# Editing a nanobody against 4a-hydroxytetrahydrobiopterin dehydratase

The target is 4a-hydroxytetrahydrobiopterin dehydratase from Myxococcia.

Target sequence: MSVSQLHVDHWARVSREGTAVLSRTFTFPDWKTALAFVNAAGAVADAQDHHPLVELTWGRVTLFVWTHDEGGVGPRDVALCHAINALSPA

Starting nanobody, numbered sequentially like the target: QVQLQESGGGTVQPGGSLKLSCSAAPETDLIFFSVGWFRQAPGQEREFVAGIIWFSGRTYYADSVKGRFTISRDNAMNAVYLQMNSVKAEDTAVYYCAAAREVLGPRDPDDYDYWGQGTQVTVSS

Backbone model:
Amino acid sequence: MSVSQLHVDHWARVSREGTAVLSRTFTFPDWKTALAFVNAAGAVADAQDHHPLVELTWGRVTLFVWTHDEGGVGPRDVALCHAINALSPA
Amino acid sequence: QVQLQESGGGTVQPGGSLKLSCSAAPETDLIFFSVGWFRQAPGQEREFVAGIIWFSGRTYYADSVKGRFTISRDNAMNAVYLQMNSVKAEDTAVYYCAAAREVLGPRDPDDYDYWGQGTQVTVSS
């Protein structure tokens, strides 16, 4: 899979502890709205049986997506990121 | 635990406009809910009309009403509105407000656990 095929709008390809991952930070006006977003992302992840690492703090959610079996970013990671992008307002 | 109350139904001429309201109590927290409008004509099943995902404000519509109806919310009033424009005879129905503890925009009435009592809209000459 080429590097260009791993691109998802608004997600950065970064290295985390030696592993390539897709990451995006979302911002919200308060804790409850950020938590509601985490619930929405969780529902998407459960539907795809593929789950991100979630960092939640007041008004901010950072997600990290990768595939342990492949040691990096694969097609399921890209699919999850696209579905998560659809939850966010424009 | 969510109690919904509709208002604003009535008789309207074809091509006219009508605005429906749906209120929840001020203490009701809708942040984890989608709120939608359904309608039911005599002898028909309830059909999805429009919905809004509370936390994001994202709206979604049945194809039959796109461009004619607009759903909106008022966070301060804990209310949802359905602005019905360019109404047609086939829009005649009882309109129900409903809430689902679901943040992915459900359209199936079986996903909605809380329902109002309904308000009649009649489109006639």

Every structure and effect described here comes from prediction rather than measurement.

1. The first candidate makes three edits to the binder, Phe32→Leu, Arg58→Ser and Leu104→Phe, and predicted binding falls sharply. In the starting design, the incumbent for now, Phe32 of CDR1 rests on target Leu35 and Ala36. Arg58 of CDR2 hydrogen-bonds to the backbone of target Ala86, and Leu104 of CDR3 meets target Ala43 and Val44. The candidate has no reliable bound arrangement, so the loss cannot be traced to any one site.

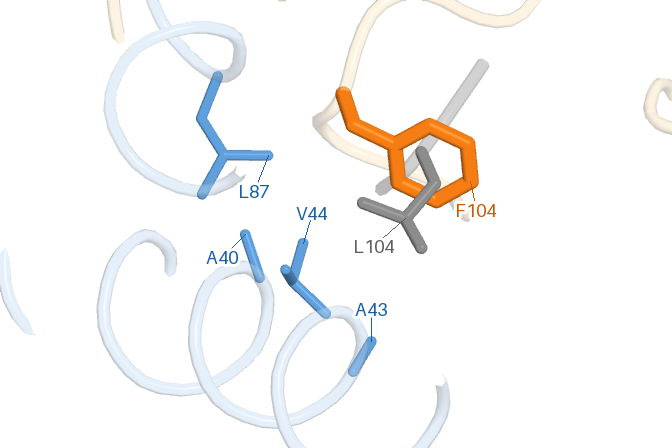
Leu104→Phe near target Ala40, Ala43, Val44 and Leu87, with the old side chain gray, the new one orange and target residues blue. Each close-up shows one of several predicted models, with close polar atoms joined by dashes; the description keeps to bonds found in a majority of the models.

2. For Phe32→Asn with Leu104→Met, predicted binding is lower. Asparagine offers a small polar amide to the nonpolar target Leu35 and Ala36, while methionine keeps position 104 hydrophobic. Lost packing at 32 is a reasonable guess, though the new contacts are uncertain.

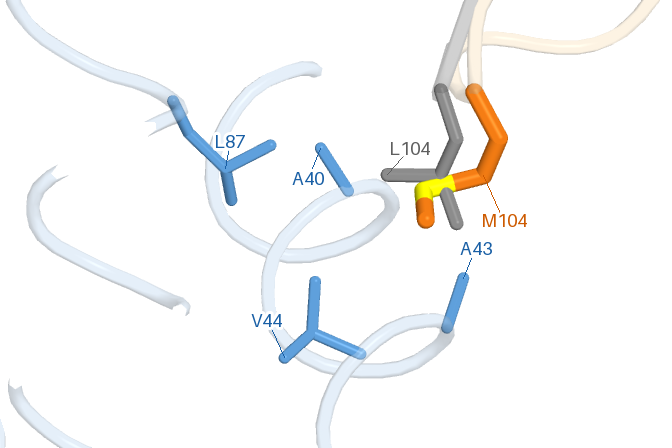
Leu104→Met beside target Ala40, Ala43, Val44 and Leu87.

3. With Phe32→Asn and Leu104→Phe in place, the binder is expected to bind much worse. This candidate differs from the previous one only at 104. Neither docks convincingly, but the comparison suggests that a rigid ring suits the surface around target Ala43 and Val44 less well than flexible methionine does.

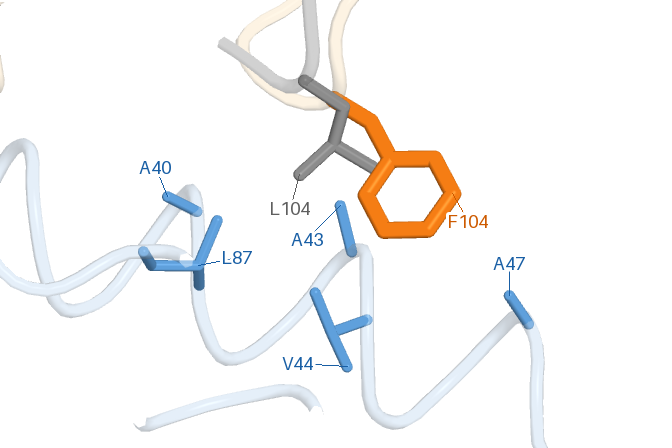
Leu104→Phe with target Ala40, Ala43, Val44, Ala47 and Leu87.

4. Ile31→Ser and Arg58→Phe together send predicted binding steeply down. The incumbent's Ile31, in CDR1, only grazes target Lys32, Thr33 and Ala36. Phenylalanine at 58 has no side-chain donor to replace arginine's hydrogen bond, which may matter more, but the candidate's placement is too uncertain to tell.

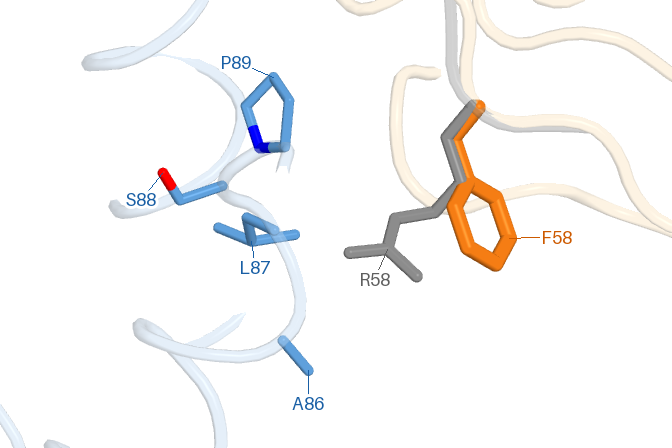
Arg58→Phe, laid onto the incumbent's pose, near target Ala86, Leu87, Ser88 and Pro89.

5. For Asp29→Gly with Phe32→Ile, predicted binding is far lower. Glycine removes the CDR1 carboxylate that forms a salt bridge with target Lys32. Isoleucine is hydrophobic but cannot reproduce a broad ring against target Leu35 and Ala36. Either edit could explain why no dependable complex emerges.

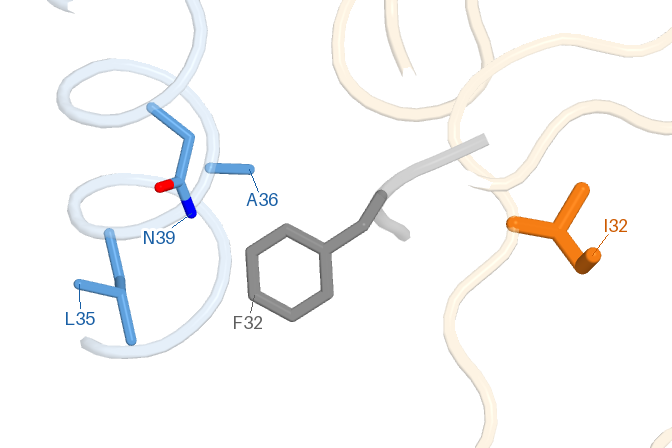
Phe32→Ile, laid onto the incumbent's pose, beside target Leu35, Ala36 and Asn39.

6. With Phe33→Tyr, Ser56→Asn and Tyr112→Met in place, the binder is expected to bind better. In CDR2, Ser56 only brushes target Leu87 and Pro89, whereas the longer Asn56 hydrogen-bonds to the Leu87 backbone and lies against Pro89. Binder Arg58 also gains contact with target Ala90. Positions 33 and 112 make no consistent contact before or after, so Asn56 is the likeliest contributor, though it is not tested alone. This candidate becomes the incumbent.

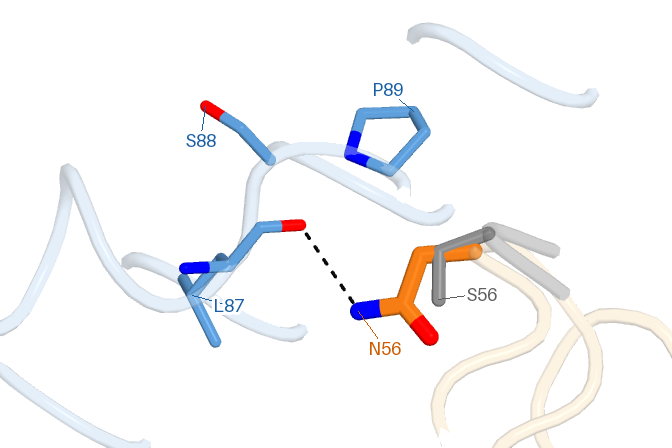
Ser56→Asn with target Leu87, Ser88 and Pro89.

7. The CDR3 edits Pro106→Leu and Asp110→Asn raise predicted binding. Neither position holds a contact with the target, old or new, although binder Phe55 now reaches target Thr33. Removing a proline and a negative charge might let the loop settle differently, but the contacts do not explain the gain. Both edits are carried forward in the new incumbent.

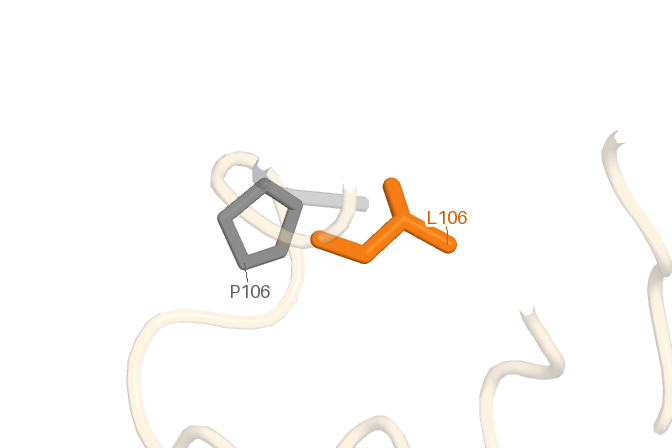
Pro106→Leu, with no target residue close enough to be drawn.

8. For Ile31→Met with Phe32→Ser, predicted binding is much lower. Met31 presses more closely on target Lys32 and Ala36 than isoleucine does, but little Ser32 only skims target Ala36 and Asn39. The binder shifts, losing the Asp29 salt bridge, the contact of Phe55 with target Thr33 and the bond from Arg58 to target Ala86. The ring at 32 may therefore help to position the whole binder.

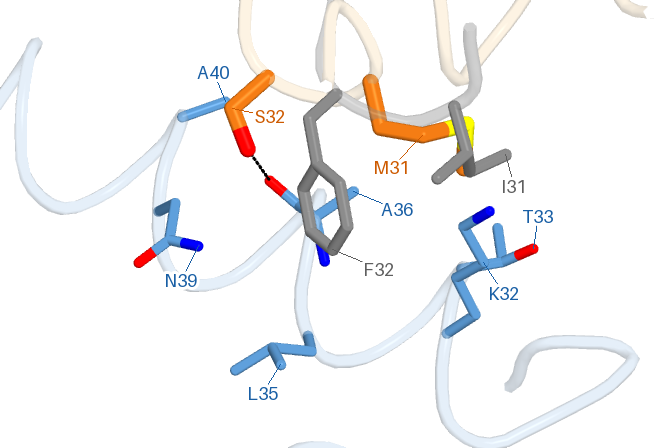
Phe32→Ser and Ile31→Met against target Lys32, Thr33, Leu35, Ala36, Asn39 and Ala40.

9. With Phe55→Trp, Arg58→Asn and Leu104→Ser in place, the binder is expected to bind far worse. The incumbent's Phe55, in CDR2, covers target Thr33, Ala36, Phe37 and Ala40, and its Arg58 bonds to the backbone of target Ala86 and Ser88. Tryptophan may be too bulky, asparagine too short, and serine too small and polar for the nonpolar patch beside 104. Without a trustworthy structure, these remain conjectures.

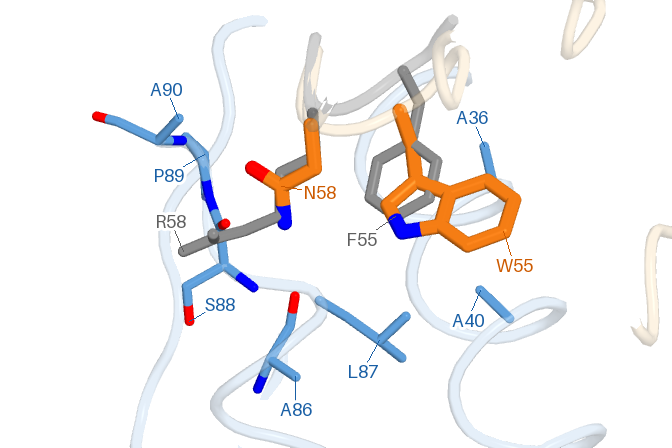
Phe55→Trp and Arg58→Asn, laid onto the incumbent's pose, near target Ala36, Ala40 and Ala86 through Ala90.

10. Ile31→Val with Phe55→Tyr brings predicted binding down. Tyr55 keeps the ring's contacts and adds a hydrogen bond to the backbone of target Leu87, while binder Val31 and Asp29 both lean on target Lys32. These contacts do not account for the decline. Burying a hydroxyl may cost more than its bond repays, or the smaller valine may be responsible.

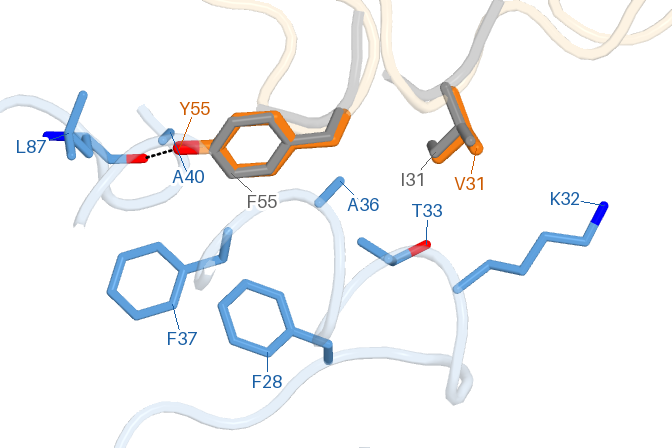
Phe55→Tyr and Ile31→Val among target Phe28, Lys32, Thr33, Ala36, Phe37, Ala40 and Leu87.

11. For Ile31→Leu with Arg58→Gly, predicted binding is far lower. Leu31 sits snugly against target Lys32 and Ala36. Gly58, however, gives up arginine's hydrogen bonds to target Ala86 and Ser88 and its packing against Ala86 and Ala90. Losing this hold on the target's C-terminal end is the more plausible cause.

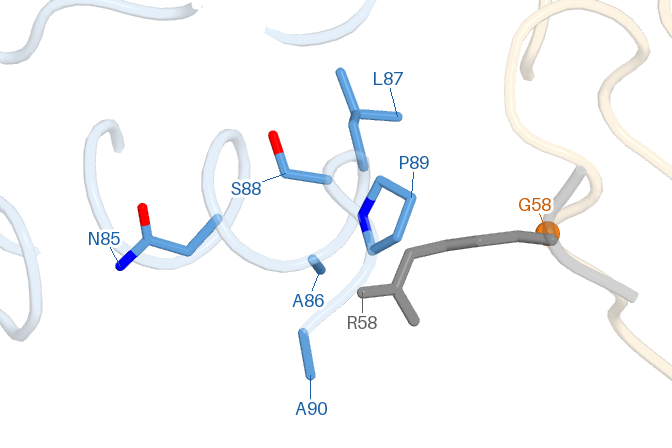
Arg58→Gly beside the target stretch from Asn85 to Ala90.

12. With Asp29→Pro, Phe32→Tyr and Phe55→Gln in place, the binder is expected to bind much worse. Proline cannot pair with target Lys32, tyrosine brings a hydroxyl to a ring that lies on nonpolar residues, and glutamine puts a polar group where the other ring meets target Phe37. Any of these could contribute, and the candidate finds no well-defined position on the target.

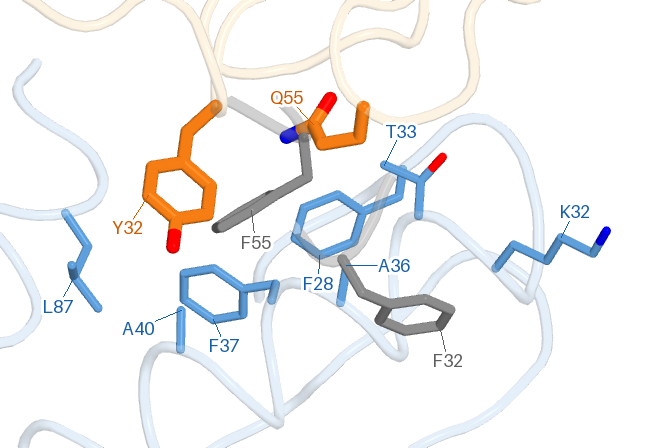
Phe55→Gln and Phe32→Tyr, with target Phe28, Lys32, Thr33, Ala36, Phe37, Ala40 and Leu87.

13. Asp29→Glu with Gly105→Lys sends predicted binding up. Glu29 keeps the salt bridge to target Lys32 with a longer side chain, while position 105 in CDR3 remains without a lasting contact. Binder Phe32 gains target Asn39, and Phe55 gains target Phe28 and Leu87. In exchange, binder Arg58 loses its bond to target Ala86, Val103 leaves target Ala40, and Leu104 leaves target Ala43, now lying against Ala86 and Leu87. Better seating of the two rings may outweigh these losses, though neither edit can be credited alone. This candidate becomes the incumbent.

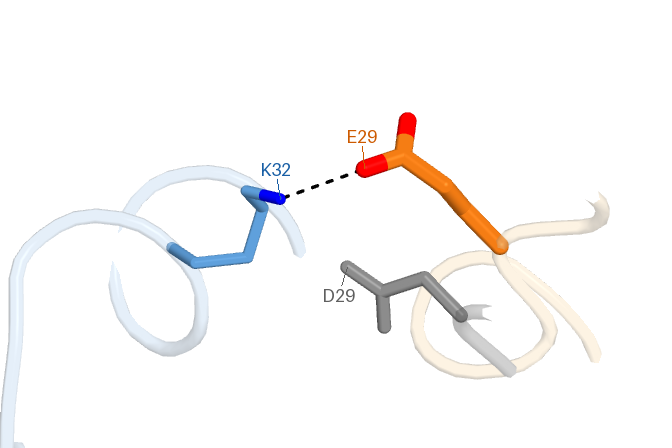
Asp29→Glu beside target Lys32.

14. For Glu29→Gln, Ile31→Gln and Arg58→Asn, predicted binding is much lower. Gln29 keeps glutamate's shape but loses its charge, and Gln31 replaces a hydrophobic group that now fits against target Lys32, Thr33 and Ala36. Asn58 probably lacks the reach for arginine's current bonds to the backbone of target Ser88 and Pro89. The modelled complex is too uncertain to separate these effects.

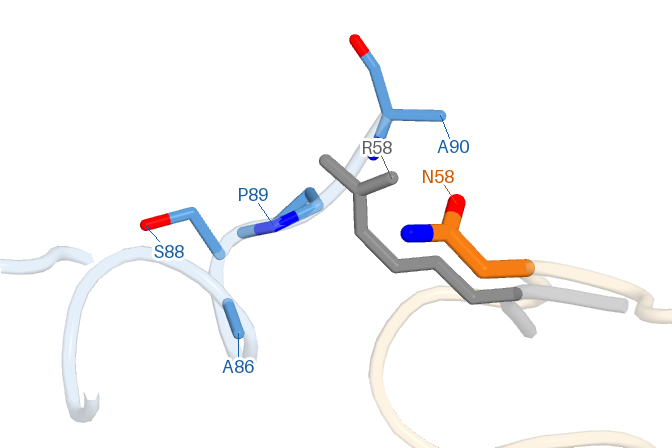
Arg58→Asn, laid onto the incumbent's pose, near target Ala86, Ser88, Pro89 and Ala90.

15. With Phe32→Lys, Glu102→Gln and Leu104→Glu in place, the binder is expected to bind far worse. Lys32 of the binder keeps none of the ring's contacts with target Leu35, Ala36 and Asn39. In CDR3, Gln102 loses a faint touch on target Ala43, and Glu104 meets target Val44 instead of Ala86 and Leu87. Charged groups appear to be poor substitutes on these largely nonpolar surfaces.

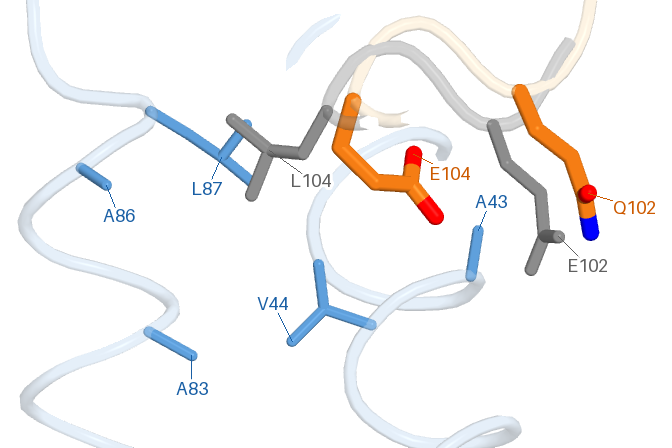
Leu104→Glu and Glu102→Gln near target Ala43, Val44, Ala83, Ala86 and Leu87.

16. Tyr60→Met with Leu104→Val lowers predicted binding. Met60, in CDR2, loses tyrosine's light contact with target Ala86, and the shorter Val104 only just reaches target Val44 and Leu87. Binder Arg58 regains its bond to target Ala86, but Phe32 loses target Asn39, and Phe55 loses target Phe28 and Leu87. Leucine's length may help to keep both rings seated, although the edit at 60 could also contribute.

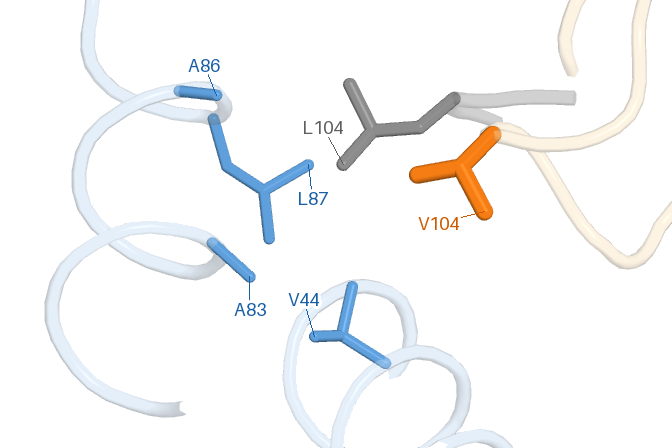
Leu104→Val with target Val44, Ala83, Ala86 and Leu87.

Candidate 13 is the best overall. It carries Asp29→Glu, Phe33→Tyr, Ser56→Asn, Gly105→Lys, Pro106→Leu, Asp110→Asn and Tyr112→Met. It is predicted to bind far better than the starting design, with moderate confidence in the modelled interface.

Final sequence: QVQLQESGGGTVQPGGSLKLSCSAAPETELIFYSVGWFRQAPGQEREFVAGIIWFNGRTYYADSVKGRFTISRDNAMNAVYLQMNSVKAEDTAVYYCAAAREVLKLRDPNDMDYWGQGTQVTVSS

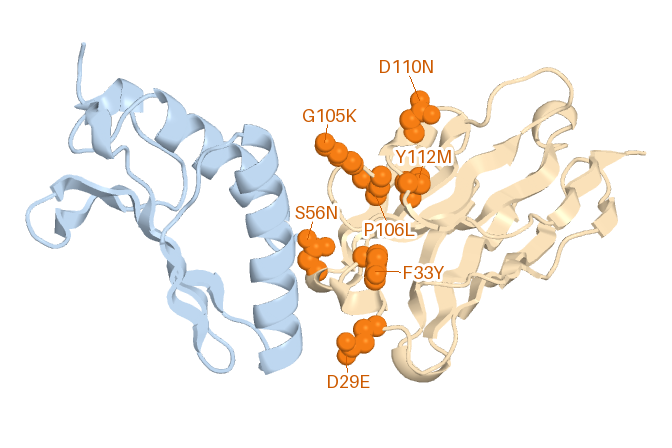
The final complex, with the target pale blue, the binder pale orange and side chains that differ from the start as orange spheres.

The predictions favor a binder that covers the target's alanine-rich helical surface with hydrophobic side chains and secures its edges with polar ones. Binder Phe55 spans target Phe28, Thr33, Ala36, Phe37, Ala40 and Leu87, while Phe32 covers target Leu35, Ala36 and Asn39. Medium-sized aliphatic residues complete the packing: Ile31 against target Lys32, Thr33 and Ala36, and Leu104 against target Ala86 and Leu87.

At one edge, the predictions favor an acid at binder position 29 to pair with target Lys32. At the other, they favor hydrogen-bond donors for the backbone of target Leu87 through Pro89, supplied by an amide at 56 and a long arginine at 58.

They disfavor candidates that remove that acid or arginine, replace either phenylalanine even with another aromatic, or make position 104 bulkier, shorter or polar. Because every candidate combines edits, these preferences rest on recurring patterns rather than on single substitutions.